The target was CRISPR-associated endoribonuclease Cas2 from Actinomycetes: MADDPMWLVVMFDLPVVTKAQRRAATQYRNRLLDCGFSMVQFSVYARYRPTGGTDVPVMNAVTRGIPAGGKVRVMTVTDKQWSSMMRFSNNKEETEPETPEQLTIF

The starting binder was a nanobody, numbered sequentially along its chain: QLQLVESGGGLVQAGGSLRLSCTASGSAEGMGWFRQGPGKEREFVAYIGYLGFISYYADSVKGRFTISRDNAKNTLYLQMNSLKSEDTAVYYCAARADITDDDLVWGKGTRVTVSS

Predicted structure:
């Protein structure tokens, strides 16, 4: 069980062609938000873990109830890796790192 | 407001190929193609997710059409091979800016005519 702060990063594509598919996709996304994930960018959500290790209820929320036809990829990174992430807009590197409080503003 | 502009339609012989493009004015989460043939209702053709993890096709086009997107250019593509006269339609680009949006955003369409 890792003791270092971690970020759980979830990337997904979900069907949203029909209204029923949109409803299912919204429910899945809302479940991630309810578990403490915040949107980093379209289709990419992240959750800070101040103490390491696996949070079974959170992993269940991510891996169960994926809408039919959806695909989800999950990775963990250390807080050091997260802080070292390069960010660009308009072909310029952004210099200010994101924090959990900044993400929750969304 | 998100805007979509299609291009690449035209006249093509049966068995031929055509590539449609759709340029979006900004990023959109899910994108797809619909078409409306003469005297018919608009029907689903293909869908692709933002990350490209998933794509879906109507049964009538599977194996012949390929959807793709280039997020750096905000552009959606439809490669249409082995075209049939039944593929004659106005093809519409559609997008959902955010998965929580209630309705699709539509382009104005591009006409494809397949001659037999």
């Amino acid at each position: 069980m890792a003791d270092d702060p971690m970020w759980l990063v979830v990337m997904f594509d979900l069907p949203v062609v029909t209204k029923a598919q949109r409803r299912a996709a919204t429910q899945y996304r809302n479940r991630l938000l309810d578990c403490g994930f915040s949107m980093v960018q379209f289709s990419v959500y992240a959750r800070y873990r101040p103490t390491g290790g696996t949070d079974v209820p959170v992993m269940n929320a991510v891996t169960r109830g994926i809408p039919a036809g959806g695909k989800v990829r999950v990775m963990t990174v250390t807080d050091k890796q997260w802080s070292s992430m390069m960010r660009f807009s308009n072909n310029k590197e952004e210099t200010e790192p994101e924090t959990p409080e900044q993400l929750t503003i969304f | 407001q998100l805007q979509l502009v299609e291009s690449g339609g035209g006249l093509v012989q049966a068995g031929g190929s055509l590539r449609l493009s759709c340029t979006a004015s900004g990023s959109a989460e899910g994108m797809g193609w619909f078409r409306q043939g003469p005297g018919k209702e608009r029907e689903f053709v293909a869908y692709i997710g933002y990350l490209g993890f998933i794509s879906y096709y109507a049964d009538s086009v599977k194996g012949r059409f390929t959807i793709s997107r280039d997020n750096a250019k905000n552009t959606l593509y439809l490669q249409m091979n082995s075209l049939k006269s039944e593929d004659t339609a106005v093809y519409y680009c559609a997008a959902r800016a955010d998965i929580t949006d209630d309705d699709l955003v539509w382009g104005k369409g591009t006409r494809v005519t397949v001659s037999s």

All structures and effects described here were predicted computationally, and real binding may differ.

The first candidate, Gly30Glu/Ile99Thr/Leu104His, was predicted to destabilize the complex. Ile99, in the binder's CDR3 loop, had rested against target Val16, Ala25 and Arg29, while the other two positions only grazed the target. The mutant could not be placed reliably. Losing hydrophobic surface at position 99 may have contributed, but the three effects were inseparable.

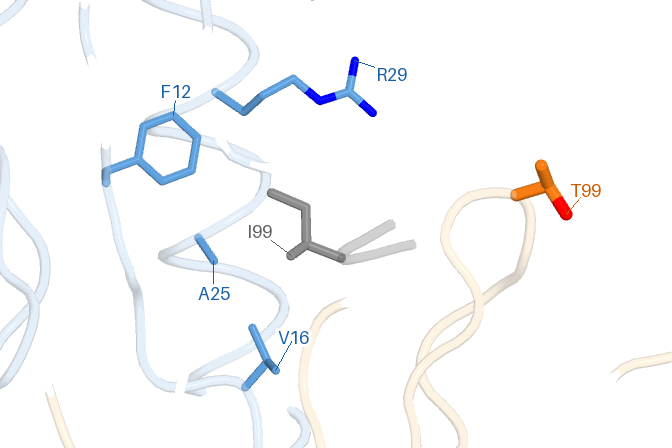
Ile99Thr overlaid on the baseline pose near target Val16, Ala25 and Arg29, with the old side chain gray, the new one orange and target residues blue. Only one of the repeated predictions is pictured each time, with dashes for its possible hydrogen bonds; the description keeps to bonds found in a majority of the models.

Tyr50Trp/Gly52Phe/Asp101Val left predicted stability essentially unchanged and was not kept. In CDR2, Trp50 preserved the packing against target Phe42 and the backbone hydrogen bond to target Asp13. Phe52 reached target Met11, Phe12 and Arg73, but its neighbor Phe53 let go of Met11 and Phe12, suggesting that one ring merely replaced another. Val101 made no lasting contact.

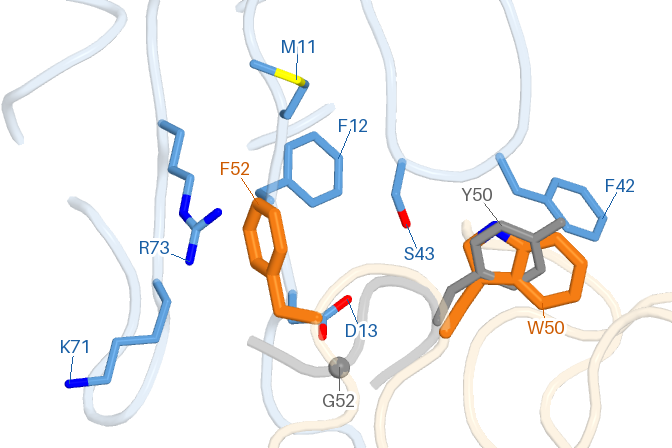
Tyr50Trp/Gly52Phe with target Met11, Phe12, Asp13, Phe42 and Arg73.

For Gly49Asp/Ala97Leu, the prediction was severe destabilization, with no dependable binding pose. Binder Gly49 had lain beside target Asp13, and Ala97 beside target Phe42. An aspartate could have crowded the space left by glycine and repelled Asp13, although the bulkier Leu97 may also have interfered.

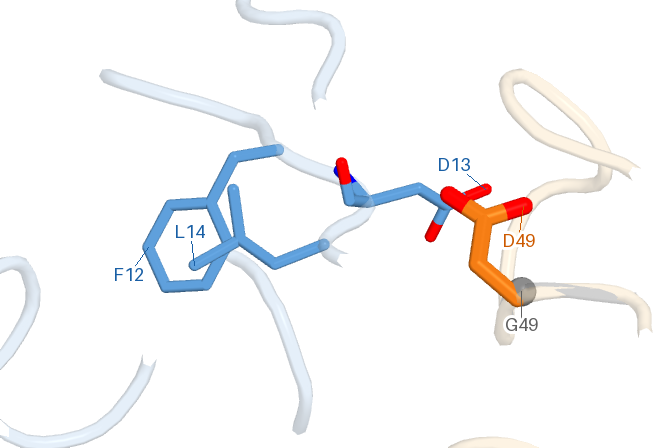
Gly49Asp overlaid on the baseline pose beside target Phe12, Asp13 and Leu14.

Leu51Phe/Ile99Leu was predicted to stabilize the complex and became the baseline. In CDR2, Phe51 kept leucine's contacts with target Met11, Asp13 and Ser43, and exchanged Phe12 for Val44. Leu99 stayed against target Arg29, left Val16 and Ala25, and formed a backbone hydrogen bond to Thr26. Binder Ile54 also gained a backbone hydrogen bond to Asp13. The larger ring may have seated CDR2 better along this target strand, though neither mutation was tested alone.

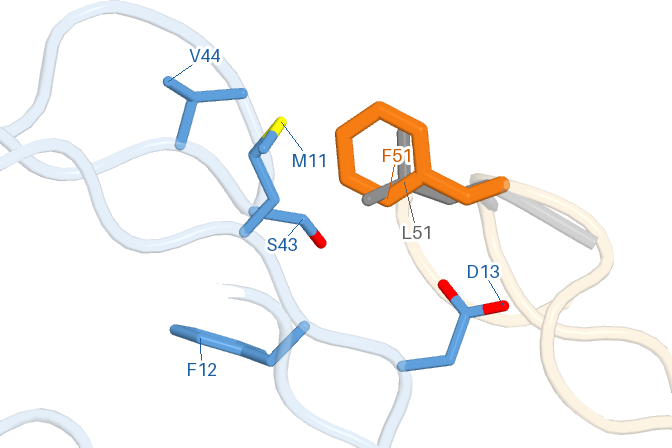
Leu51Phe among target Met11, Phe12, Asp13, Ser43 and Val44.

Adding Gly49Arg/Asp102Leu was predicted to destabilize the complex greatly, and no trustworthy pose emerged. In CDR3, the backbone of Asp102 had been hydrogen-bonded to target Arg22. Since candidates with either charge at binder position 49 had now fared badly, lack of room seemed a likelier cause than charge alone, although each carried a second mutation.

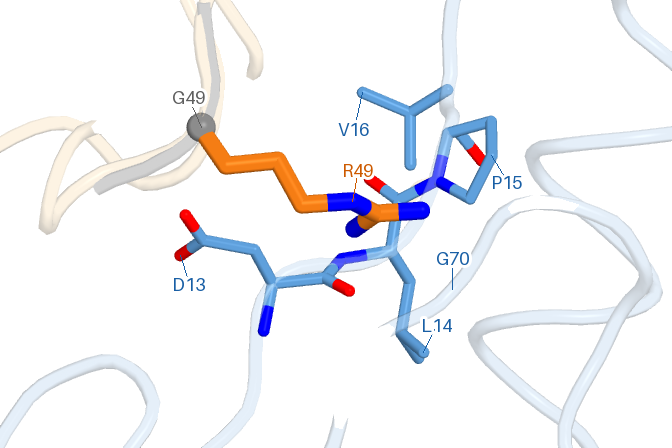
Gly49Arg overlaid on the baseline pose near target Asp13, Leu14, Pro15 and Val16.

On its own, Asp102Glu was predicted to be destabilizing. Glutamate kept the charge but lost the backbone hydrogen bond to target Arg22. Nearby, binder Arg96 traded its hydrogen bonds with target Arg22 and Thr26 for one with Val16, and its positive charge approached that of Arg22. The extra methylene may have shifted CDR3 against the target helix.

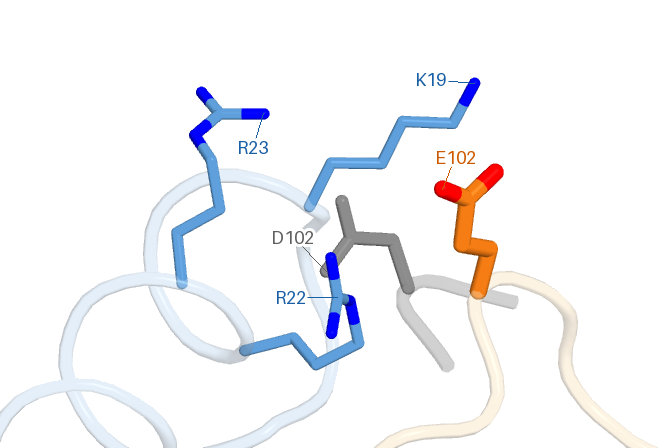
Asp102Glu beside target Lys19, Arg22 and Arg23.

Ile54Trp/Leu104Ser brought a large predicted destabilization and left the binder's placement uncertain. Ile54 had nestled among target Asp13, Leu14, Pro15 and Lys71, while Leu104 leaned on target Arg22. Tryptophan was plausibly too large for the first site, and serine too small to maintain packing at the second.

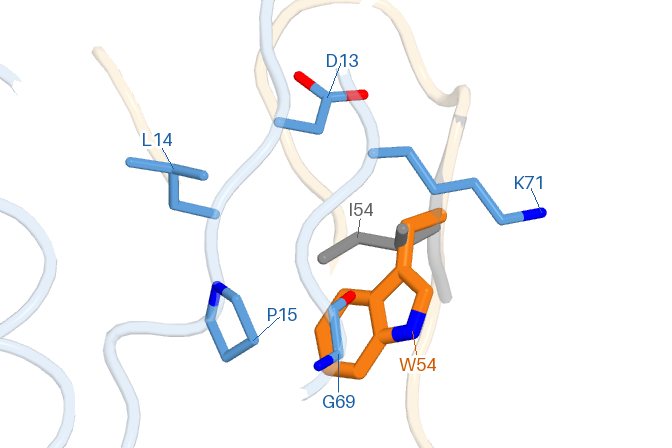
Ile54Trp with target Asp13, Leu14, Pro15 and Lys71.

The CDR2 pair Tyr50Gly/Ile54Thr was also predicted to destabilize the complex sharply, again without a reliable pose. Glycine removed the ring that had covered target Phe42 and Ser43, and threonine put a smaller, polar group at the site beside target Leu14 and Pro15. Both probably cost packing, and glycine may also have loosened the loop.

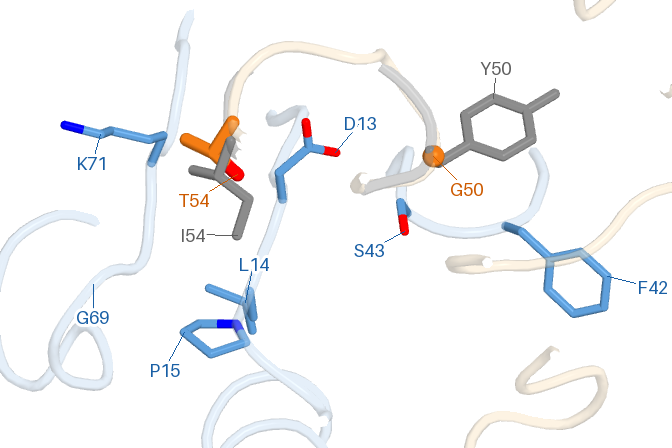
Tyr50Gly/Ile54Thr near target Asp13, Leu14, Pro15, Phe42 and Ser43.

With Glu29Val/Phe51His/Leu99Ser, the complex was predicted to be less stable. In CDR1, Val29 lost glutamate's packing against target Phe42. His51 gained target Phe12 and a hydrogen bond to the Ser43 backbone but gave up Met11 and Val44, while Ser99 added a hydrogen bond to target Arg29. Polar groups must shed water to form such bonds, so these gains may not have repaid the lost packing.

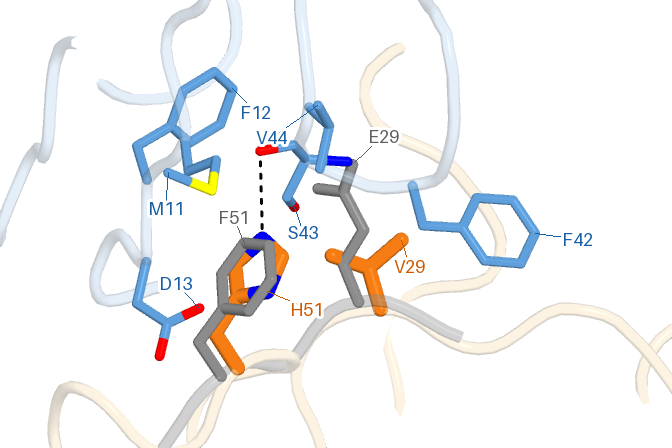
Glu29Val/Phe51His with target Met11, Phe42, Ser43 and Val44.

Glu29Arg/Arg96Lys/Ala97Ile was predicted to be strongly destabilizing. Binder Arg96 had packed against target Val16 and Arg22 and hydrogen-bonded to Thr26 and the Arg22 backbone, an arrangement that lysine's single amino group might not reproduce. The other mutations altered the surroundings of target Phe42. Without a credible pose, the cause remained open.

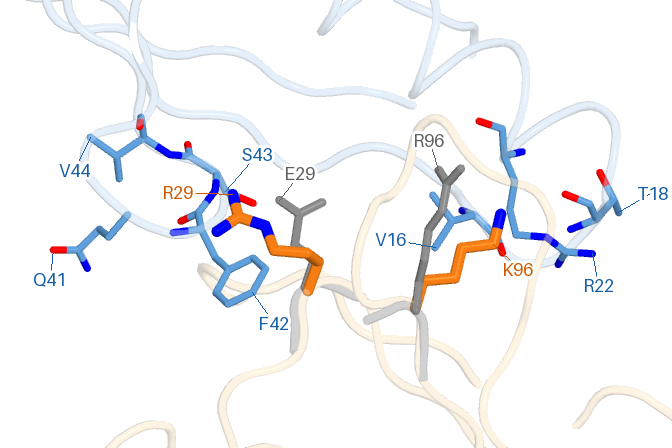
Glu29Arg/Arg96Lys overlaid on the baseline pose near target Val16, Arg22, Phe42 and Ser43.

The single mutation Phe53Trp was predicted to stabilize the complex, and it joined Phe51 and Leu99 in the baseline. Tryptophan retained the contacts with target Met11, Phe12, Asp13, Lys71 and Arg73 and added a backbone hydrogen bond to Lys71. Elsewhere, binder Phe51 picked up target Phe12, and Leu99 reached target Met39 and Phe42 while losing its bond to Thr26. The broader indole likely fitted these target strands better, lying against the long stems of lysine and arginine.

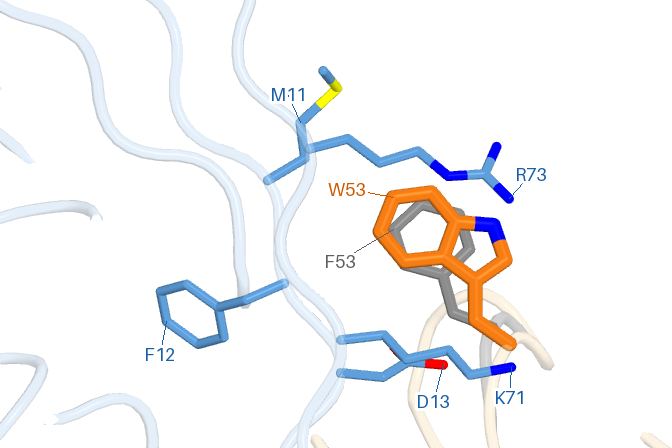
Phe53Trp against target Met11, Phe12, Asp13, Lys71 and Arg73.

Predicted stability fell with Tyr50Ile/Phe51Leu/Asp102Gln. Ile50 still touched target Phe42 but lacked tyrosine's hydrogen bond to Gln41 and its packing against Ser43. Returning to Leu51 gave up target Val44, whereas Gln102 kept the bond to target Arg22 but left Lys19. These losses were consistent with a preference for aromatic rings at binder positions 50 and 51.

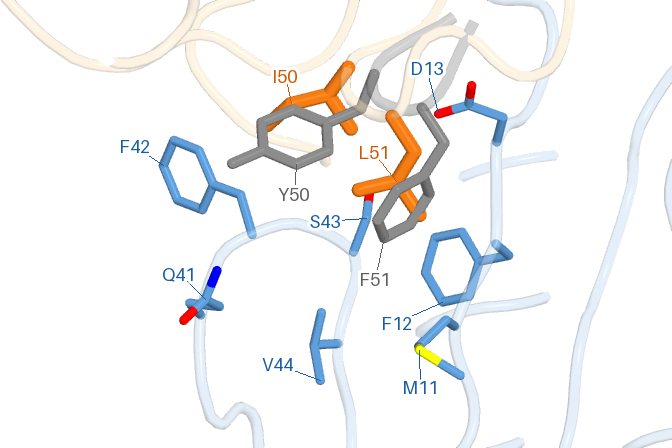
Tyr50Ile/Phe51Leu beside target Gln41, Phe42, Ser43 and Val44.

Tyr50Gly/Ile54Val was predicted to destabilize the complex severely. Gly50 held only its backbone hydrogen bond to target Asp13, losing Gln41, Phe42 and Ser43. The shorter Val54 no longer reached target Leu14 or Pro15 and lost its own backbone bond to Asp13. CDR2 apparently needed side-chain packing to support its backbone pairing.

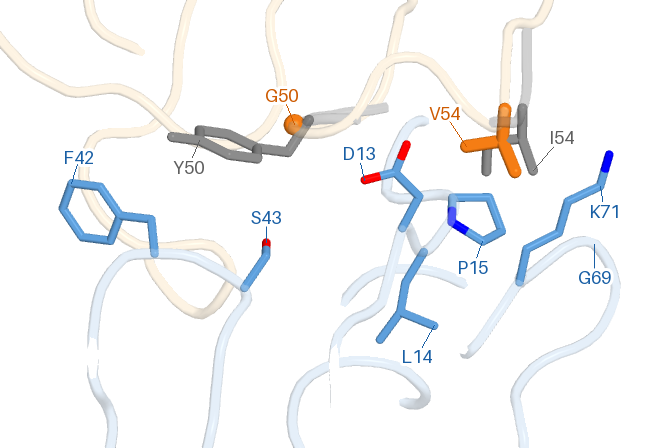
Tyr50Gly/Ile54Val with target Asp13, Leu14, Pro15, Phe42 and Ser43.

In CDR1, Gly30Phe made no appreciable difference to predicted stability, so the baseline stood. The ring settled on target Val16, which glycine had only brushed, and binder Glu29 regained contacts with target Phe42 and Ser43. However, binder Tyr47 left target Pro15, and Arg96 lost its hold on target Val16 and the Arg22 backbone. Gains and losses seemingly cancelled.

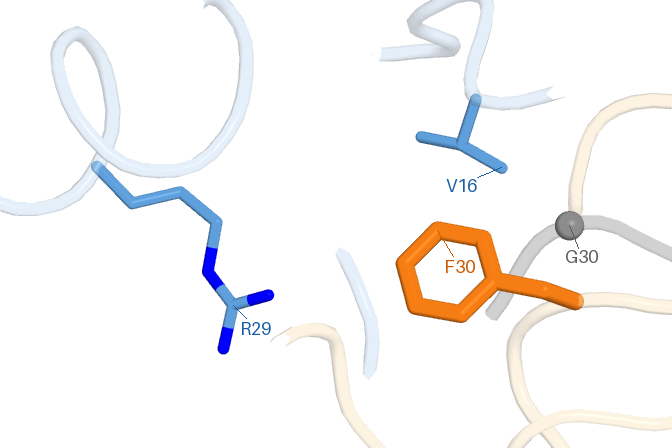
Gly30Phe near target Val16 and Arg29.

At the same position, Gly30Asp was predicted to destabilize the complex. Aspartate also lay against target Val16, with similar changes at binder Glu29 and Arg96, but Leu104 lost contact with target Arg22. That loss, or the cost of pressing a charge against valine, could explain why it fared worse than phenylalanine.

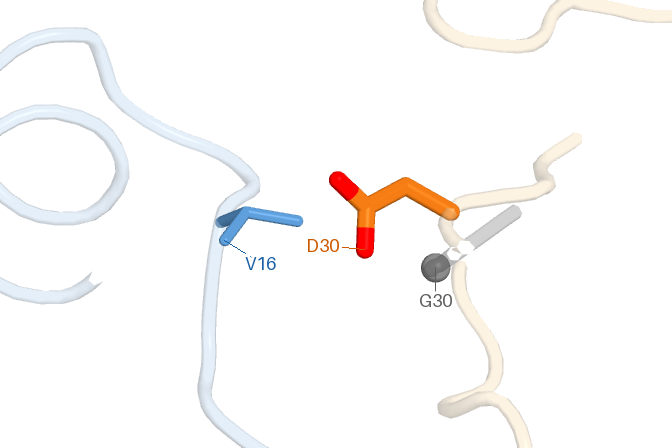
Gly30Asp beside target Val16.

Gly30Phe/Tyr56Leu/Ala97Arg was predicted to stabilize the complex and became the baseline. Phe30 again covered target Val16, Leu56 kept tyrosine's contact with target Pro15, and Arg97 packed against target Phe42, which alanine had scarcely reached. Because Gly30Phe alone had been neutral, the gain probably required one or both of its partners. A cation–π interaction between Arg97 and the Phe42 ring was one possibility.

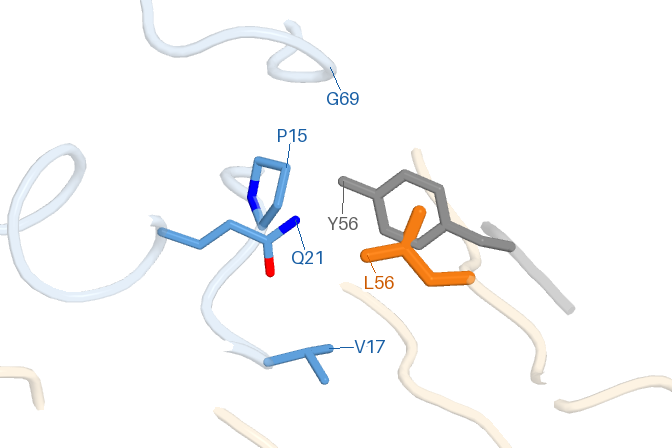
Tyr56Leu with target Pro15, Val17, Gln21 and Gly69.

The best design carried Gly30Phe/Leu51Phe/Phe53Trp/Tyr56Leu/Ala97Arg/Ile99Leu and was predicted to form a far more stable complex than the starting nanobody: QLQLVESGGGLVQAGGSLRLSCTASGSAEFMGWFRQGPGKEREFVAYIGYFGWISLYADSVKGRFTISRDNAKNTLYLQMNSLKSEDTAVYYCAARRDLTDDDLVWGKGTRVTVSS

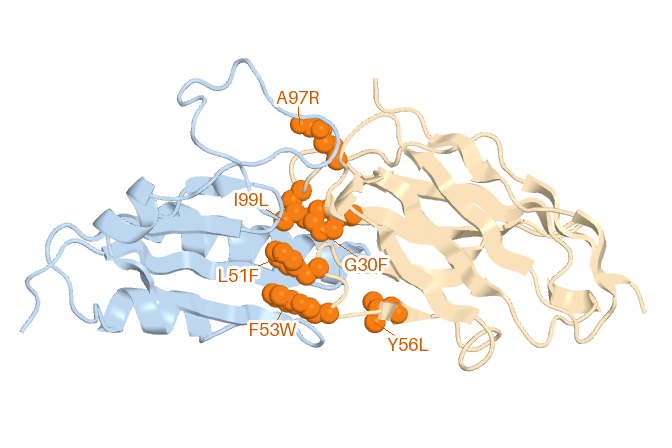
The whole final complex, with the target pale blue, the binder pale orange and the mutated side chains as orange spheres.

Overall, the predictions favored a binder whose residues 50 to 54 hydrogen-bonded through their backbone to target Asp13, supported by large side chains. These were an aromatic at 50 against target Phe42, phenylalanine at 51 against Met11 and Val44, tryptophan at 53 against Lys71 and Arg73, and isoleucine at 54 against Leu14 and Pro15. Only Phe53Trp was predicted to help in isolation. Around this core, the favored design placed binder Leu56 on target Pro15, Arg97 on target Phe42 and Leu99 on target Arg29, and tolerated Phe30 on target Val16.

The predictions disfavored aspartate at binder position 30 and glutamate at 102. With less certainty, because the mutations came in groups, they also argued against replacing Gly49 with a charged residue, removing the ring at 50, changing the size of Ile54, or trading hydrophobic side chains at 51 and 99 for polar ones.